# Swapping side chains on a minibinder for ubiquitin-40S ribosomal protein S31

Near the end of the target chain, a phenylalanine sits in a helix, its ring offering the kind of flat, oily surface that a partner can cover. The target is ubiquitin-40S ribosomal protein S31 from Anaeramoeba flamelloides, possibly just one domain of it.

The target sequence: MKIYIITERARTITLEVADSTEIMHIKLQIMINEGTPIELQKIVFNEEELEENRTLKSYNIVNESTLYLFRLERQVGEADMTDERKVFETFENL

The starting binder, a helical protein of 85 residues: SEEDLKEFKRKEIRLAERLAERVERRLERKGRNKDLVRTVLEIAVEIIEEIKDKEEIKRLLRRFLRAQISILKLFEAREEEEEEQ

Predicted starting complex, target first:
Amino acid sequence: MKIYIITERARTITLEVADSTEIMHIKLQIMINEGTPIELQKIVFNEEELEENRTLKSYNIVNESTLYLFRLERQVGEADMTDERKVFETFENL
Amino acid sequence: SEEDLKEFKRKEIRLAERLAERVERRLERKGRNKDLVRTVLEIAVEIIEEIKDKEEIKRLLRRFLRAQISILKLFEAREEEEEEQ
């Protein structure tokens, strides 16, 4: 089934998913599309913030449903996971 | 040319596949489910097929790498919580 993610920048991301898909999978798909780290993602459906360990089915999300993505603010002093050199070095050591 | 772009996409997709295989092997040694790794790979491939600019493809691959690392770190954090309990 298809779902639509509308971002704060008014872009629409279309995702192909199953109703058994967990919200964590949705957040990872958004990260690849937008680059927003999963810990900074807030996803809302029907005015309810979605929990990462639940499925789309548990929220009654169906084909062609529209979800909203909000970017949370990183707290002062928190490490940013976007260091591309460290990412590259991690893959070199696998 | 379209032929040059198609060859570039094929090479970048094989790189993404190889990196995903490395992450899958690490998760398998830890006994965790690798479905997330495959899902992220499939999405990246679909997006690459639609991109016409090589620099955008390179930027996508960097986001792909970060997503795969996030999966590994999420998996490691959950293991630590389970061991403490």

Every structure and outcome here is a computer prediction, not a laboratory measurement. Each variant makes its swaps in the binder and is compared with the working design, the best one so far. At first that is the starting binder, which cannot be placed on the target with confidence.

## Arg66Asn + Ala67Ile

The Arg66Asn + Ala67Ile variant is predicted to bind the target worse. It shortens a charged side chain in binder helix 3 and enlarges its small neighbor. Neither version docks reliably, so contacts cannot explain the drop. The starting binder stays.

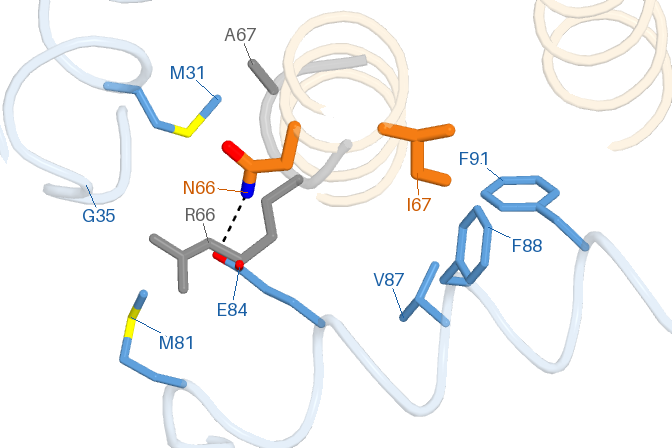
Arg66Asn + Ala67Ile near target Met31, Gly35, Val87 and Phe91, with old side chains gray, new ones orange and target residues blue. Each close-up shows one of several predicted models, with close polar atoms joined by dashes; some don't hold up in repeat predictions, and the text doesn't count them.

## Arg26Lys + Ala44Val

Arg26Lys + Ala44Val is expected to associate less readily than the working design. The first swap keeps a positive charge in helix 1, and the second adds bulk in helix 2. Again there is no dependable interface to interpret, and both are dropped.

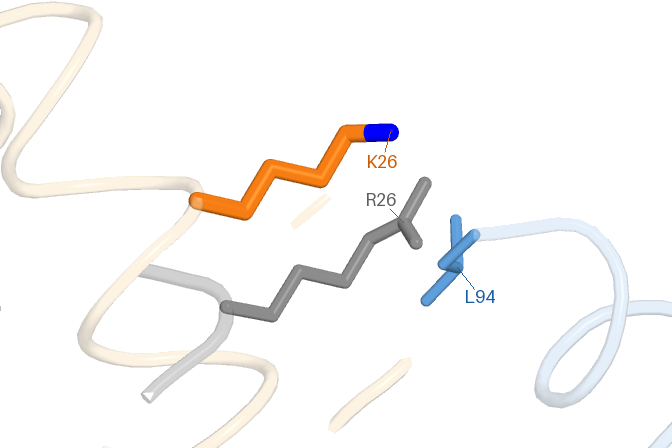
Arg26Lys beside target Leu94.

## Arg63Asn + Ile69Val

Modelled with the target, Arg63Asn + Ile69Val looks like a far stronger binder. A definite arrangement now appears. In helix 3, binder Asn63 rests against target Ile32 and hydrogen-bonds to its backbone, while binder Val69 nestles among target Thr82, Val87, Thr90 and Phe91.

Both new side chains are shorter, which may let the helix approach more closely, though their contributions cannot be separated. This becomes the working design.

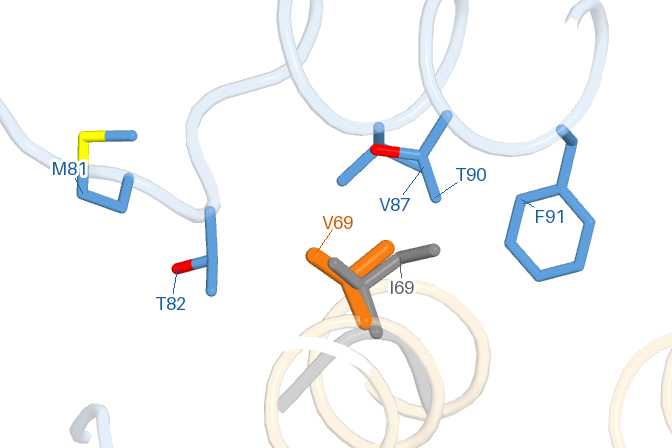
Ile69Val among target Met81, Thr82, Val87, Thr90 and Phe91.

## Leu36Tyr

Swapped into the working design, Leu36Tyr greatly boosts predicted binding. The old leucine in helix 2 lies against target His25 and Leu28. Tyrosine keeps Leu28, trades His25 for Met24 and hydrogen-bonds to target Glu22. Elsewhere, binder Ile43 picks up target Leu28, while binder Val40 and Val69 let go of target Ile32 and Thr82, respectively.

Tyrosine plausibly suits this spot because its ring covers a greasy patch while its hydroxyl reaches the acid alongside. It is carried forward.

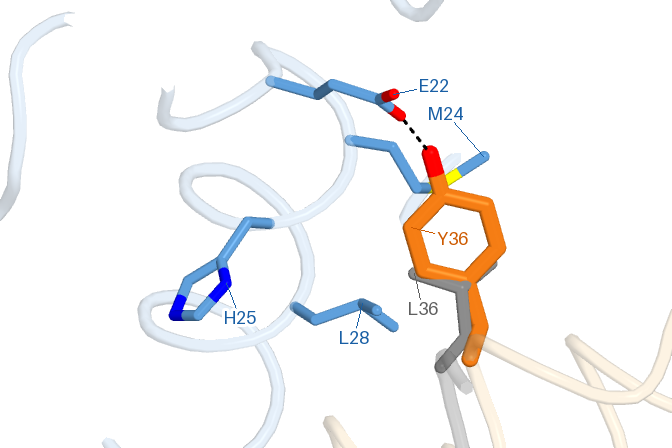
Leu36Tyr with target Glu22, Met24, His25 and Leu28.

## Tyr36Glu + Arg66Ala

If you make Tyr36Glu + Arg66Ala, predicted binding falls steeply. Binder Glu36 gives up the tyrosine's contacts and puts a negative charge near target Glu22, a likely source of repulsion. Binder Arg66 touches target Met31 and Thr82 and hydrogen-bonds to Thr82 and the Gly35 backbone, whereas alanine merely touches Thr82.

Binder Ile43 also leaves target Leu28, and binder Arg59 loses its bond to the target's Asn33 backbone. Either swap could contribute, and neither is kept.

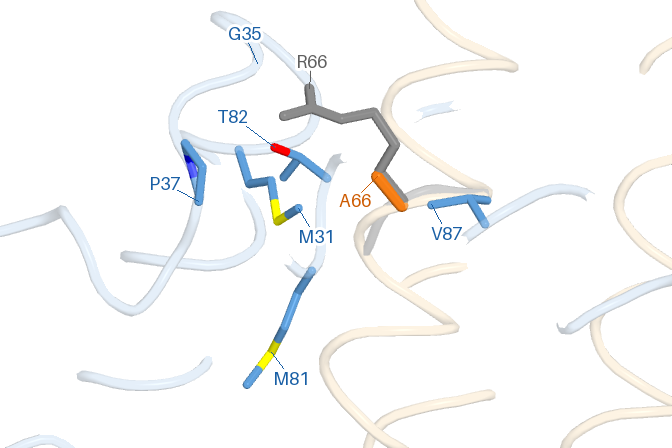
Arg66Ala near target Met31, Gly35, Thr82 and Val87.

## Arg22Lys + Leu60Thr

With Arg22Lys + Leu60Thr, the modelled complex seems much more loosely bound. In the working design, Arg22 of helix 1 hydrogen-bonds to the backbone of target Phe91 and leans on Leu94, while Leu60 of helix 3 covers target Ile32. The variant has no reliable placement. A smaller, more polar threonine may cover Ile32 poorly, but the pair is only judged together, and it is dropped.

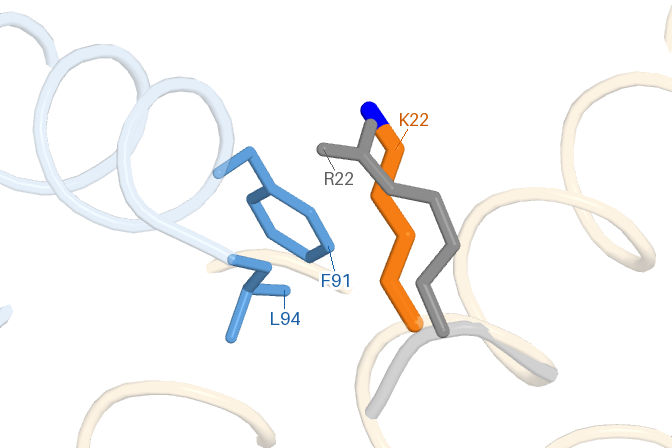
Arg22Lys near target Phe91 and Leu94, with the variant laid onto the earlier design's pose.

## Arg26Glu + Asn63Ser

The verdict on Arg26Glu + Asn63Ser is that it is predicted to bind far worse. Binder Arg26 lies along target Leu94, and binder Asn63 bonds to the target's Ile32 backbone, but after the swaps the docking is uncertain. Serine may be too short for that bond, and glutamate may be unwelcome by the target's acidic tail. The working design stands.

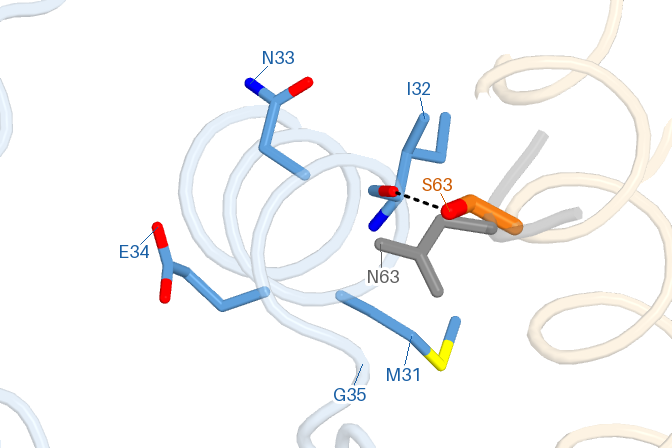
Asn63Ser beside target Met31 through Gly35.

## Leu60Phe + Ala67Val

The Leu60Phe + Ala67Val variant is computed to associate less readily. Binder Phe60 still meets target Ile32, and binder Val67 adds Ile32 to alanine's contact with Met31.

Around them, the interface shifts. Binder Asn63 stops nestling against target Ile32 and gains a bond to the Met31 backbone. Binder Tyr36 and Leu74 gain target His25 and Met24, but the Ile43 contact with target Leu28 and the Arg59 bond to target Asn33 disappear. The extra bulk may disturb a close fit. Both swaps are left behind.

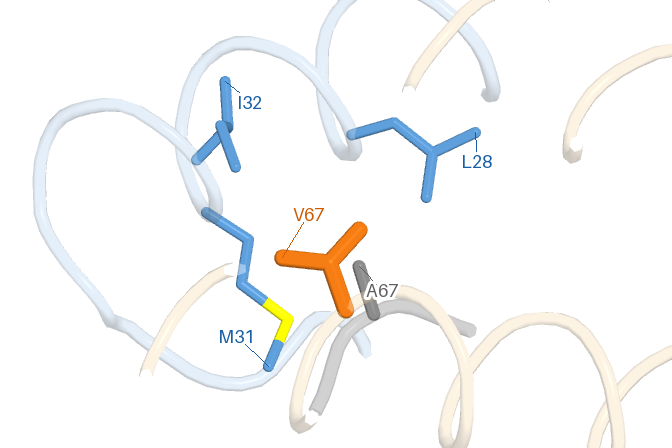
Ala67Val with target Leu28, Met31 and Ile32.

## Arg22Lys + Leu65Ala

In the modelled complex, Arg22Lys + Leu65Ala appears to be a weaker binder. Binder Lys22 preserves arginine's contacts with target Phe91 and Leu94. In helix 3, Leu65 presses against target Phe91, but alanine only grazes it and Val87. Binder Val40 regains target Ile32, and binder Arg66 loses a hydrogen bond to target Thr82.

Thinner coverage of the phenylalanine is a plausible cause, though unproven. The pair is not kept.

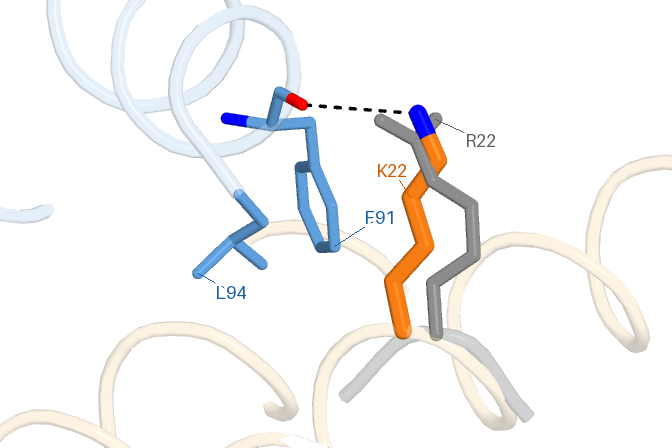
Arg22Lys with target Phe91 and Leu94.

## Arg66Ala + Lys73Met

Introduced into the working design, Arg66Ala + Lys73Met improves predicted binding. Binder Ala66 forfeits arginine's hydrogen bonds and just brushes target Met31, Thr82 and Val87. Further along helix 3, Lys73 rests on target Met81, while methionine only skims Met81 and Thr90.

The contacts do not explain the gain, although removing charges beside a nonpolar surface might help. Arg66 is evidently dispensable here, which points suspicion for the earlier Tyr36Glu + Arg66Ala drop toward the glutamate. Both swaps join the working design.

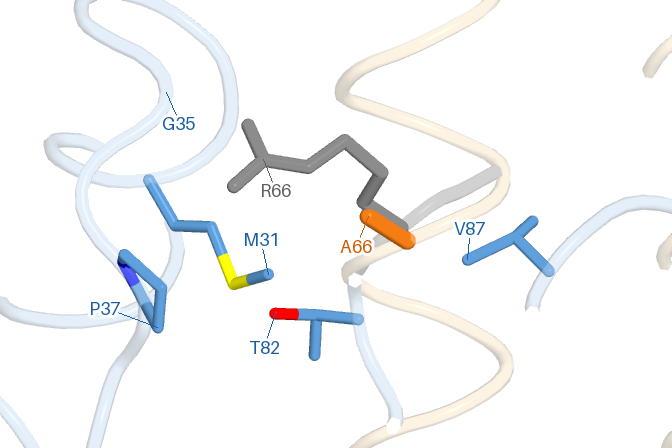
Arg66Ala among target Met31, Gly35, Pro37, Thr82 and Val87.

## Leu19Phe + Leu74Met

Make Leu19Phe + Leu74Met, and predicted binding goes down. In helix 1, Phe19 meets target Phe91 just as leucine does. In helix 3, Met74 replaces a faint touch on target Met24 with a firmer one on Ile38. Binder Arg22 gains a bond to the backbone of target Leu94, while binder Ile71 loses target Leu28. That loss may matter, but these mixed changes give no clear explanation. The working design stays.

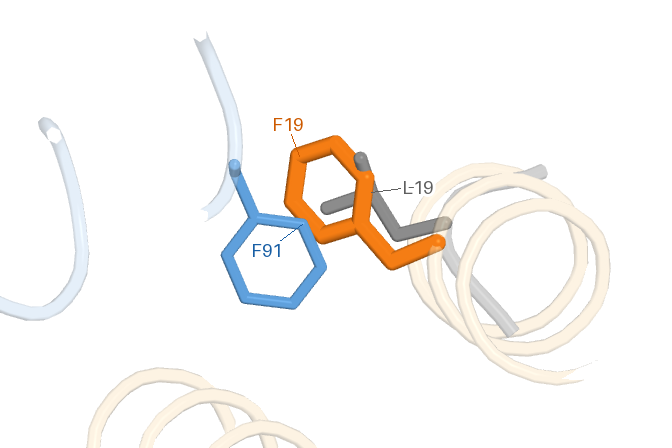
Leu19Phe next to target Phe91.

## Asp53Ser + Phe64Thr

With Asp53Ser + Phe64Thr, the predicted complex seems far less tightly bound. Binder position 53, in a loop, has no lasting target contact with either side chain. Nor does Phe64 in helix 3, and its replacement only grazes target Ile32. Direct contacts do not account for the decline, and the pair is dropped.

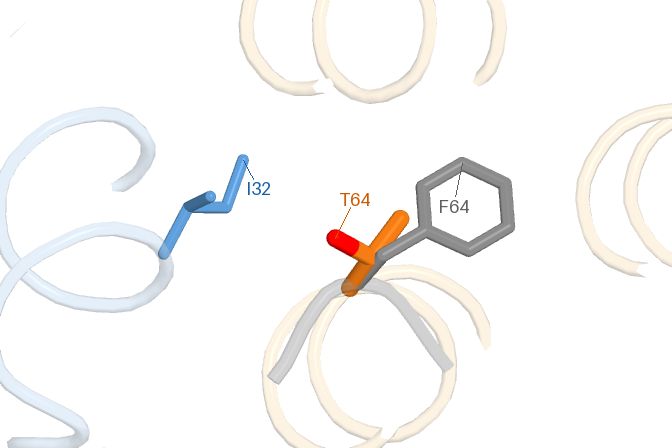
Phe64Thr near target Ile32.

## Phe64Thr

Phe64Thr on its own is predicted to bind the target far worse, so it needs no help from the loop swap to do harm. Binder Thr64 again just brushes target Ile32, while binder Arg26 loses target Leu94 and binder Leu65 loses target Phe91.

These indirect losses suggest that the ring braces the binder's helices, holding other side chains in position. Phe64 stays.

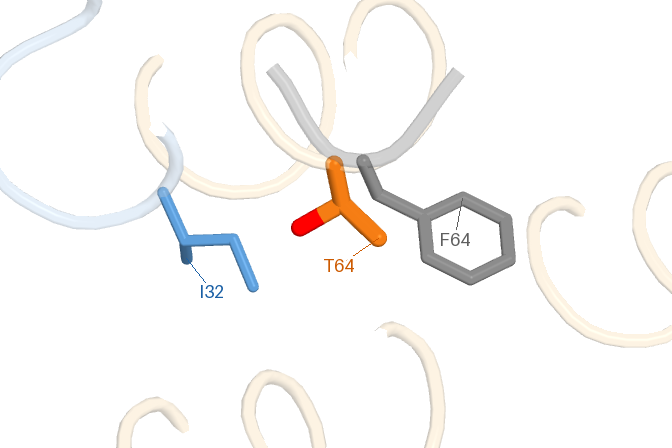
The single Phe64Thr swap beside target Ile32.

## Arg22Lys + Ile71Gly

Arg22Lys + Ile71Gly is expected to associate much less readily, and its position on the target becomes uncertain. Lysine has already reproduced the contacts of binder Arg22 in another variant, so glycine is the likelier cause. It removes the side chain that meets target Leu28 and tends to destabilize helices. Still, every variant containing Lys22 has fared worse, so lysine is not cleared. Neither swap is kept.

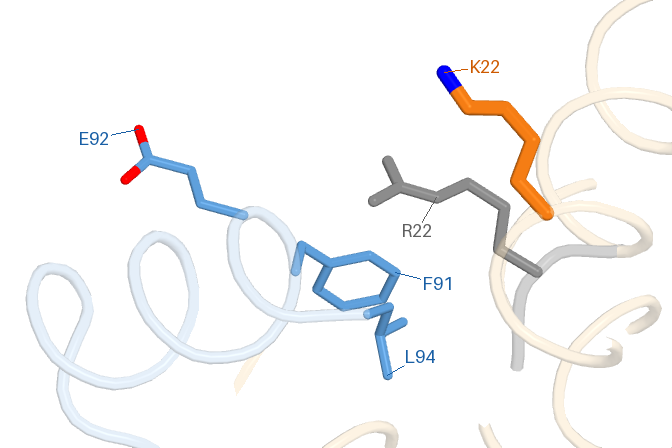
Arg22Lys near target Phe91, Glu92 and Leu94, with the variant superimposed on the earlier design's pose.

## Val40Leu + Leu60Pro

Modelled against the target, Val40Leu + Leu60Pro seems a much weaker binder. Binder Val40 in helix 2 normally touches target Leu28, and binder Leu60 covers target Ile32, but the variant cannot be placed reliably. Proline lacks the backbone hydrogen that a helix relies on and may distort helix 3, while the larger leucine could crowd its site. Both are dropped.

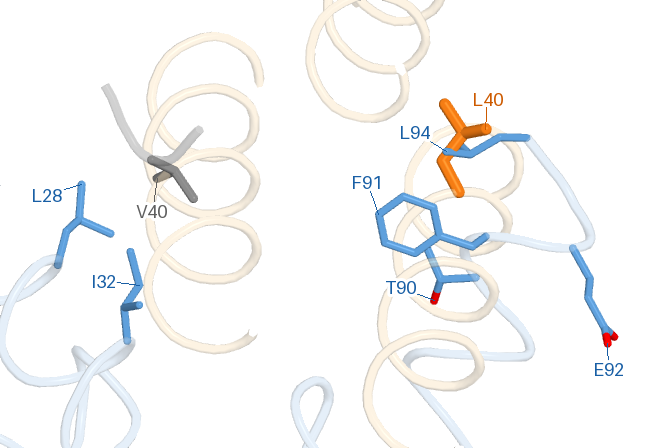
Val40Leu with target Leu28, Ile32 and Phe91, the variant laid onto the earlier design's pose.

## Lys6Glu + Tyr36Asn

Placed in the working design, Lys6Glu + Tyr36Asn severely impairs predicted binding. Binder position 6, in helix 1, makes no steady target contact either way. Binder Asn36 keeps target Leu28 but loses Met24 and the hydrogen bond to Glu22. Asparagine probably lacks tyrosine's reach and broad surface, though the charge reversal at position 6 could contribute. The working design is unchanged.

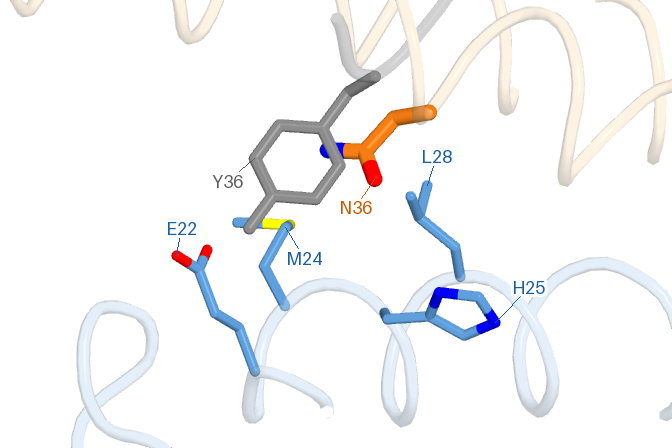
Tyr36Asn with target Glu22, Met24, His25 and Leu28.

## What this target wants

The best design overall carries Leu36Tyr + Arg63Asn + Arg66Ala + Ile69Val + Lys73Met. It docks confidently and is predicted to bind far better than the starting binder.

Its sequence: SEEDLKEFKRKEIRLAERLAERVERRLERKGRNKDYVRTVLEIAVEIIEEIKDKEEIKRLLRNFLAAQVSILMLFEAREEEEEEQ

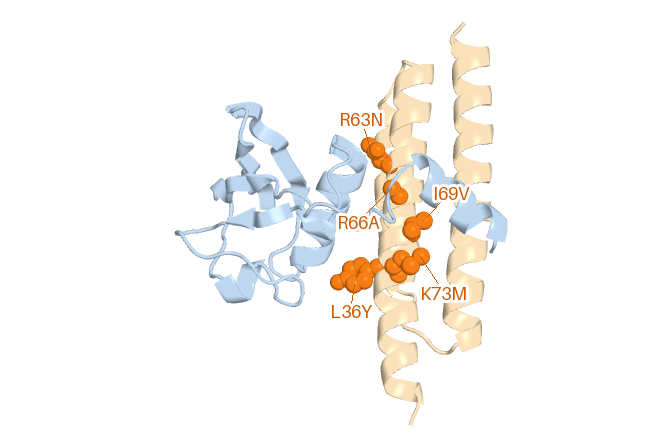
The whole final complex, with the target pale blue, the binder pale orange and side chains that differ from the start as orange spheres.

The predictions favor covering two nonpolar patches. Around target Phe91, binder Leu19, Val23, Leu65 and Val69 supply medium-sized hydrophobic side chains. Along the target helix bearing Leu28, Met31 and Ile32, binder Val40, Ile43, Leu60 and Ile71 do likewise, with a small alanine at 67.

They also favor well-placed hydrogen bonds. The clearest case is binder Tyr36, with its ring on target Met24 and Leu28 and its bond to Glu22. Binder Arg22, Arg59 and Asn63 reach the target backbone at Phe91, Asn33 and Ile32, respectively. Uncharged residues at binder positions 66 and 73 are favored as a pair, and Phe64 is worth keeping, apparently as internal support.

Mostly on the evidence of paired swaps, the predictions argue against a negative charge facing target Glu22, extra bulk near target Met31 and Ile32, trimming the side chains that cover either patch, and glycine or proline in binder helix 3.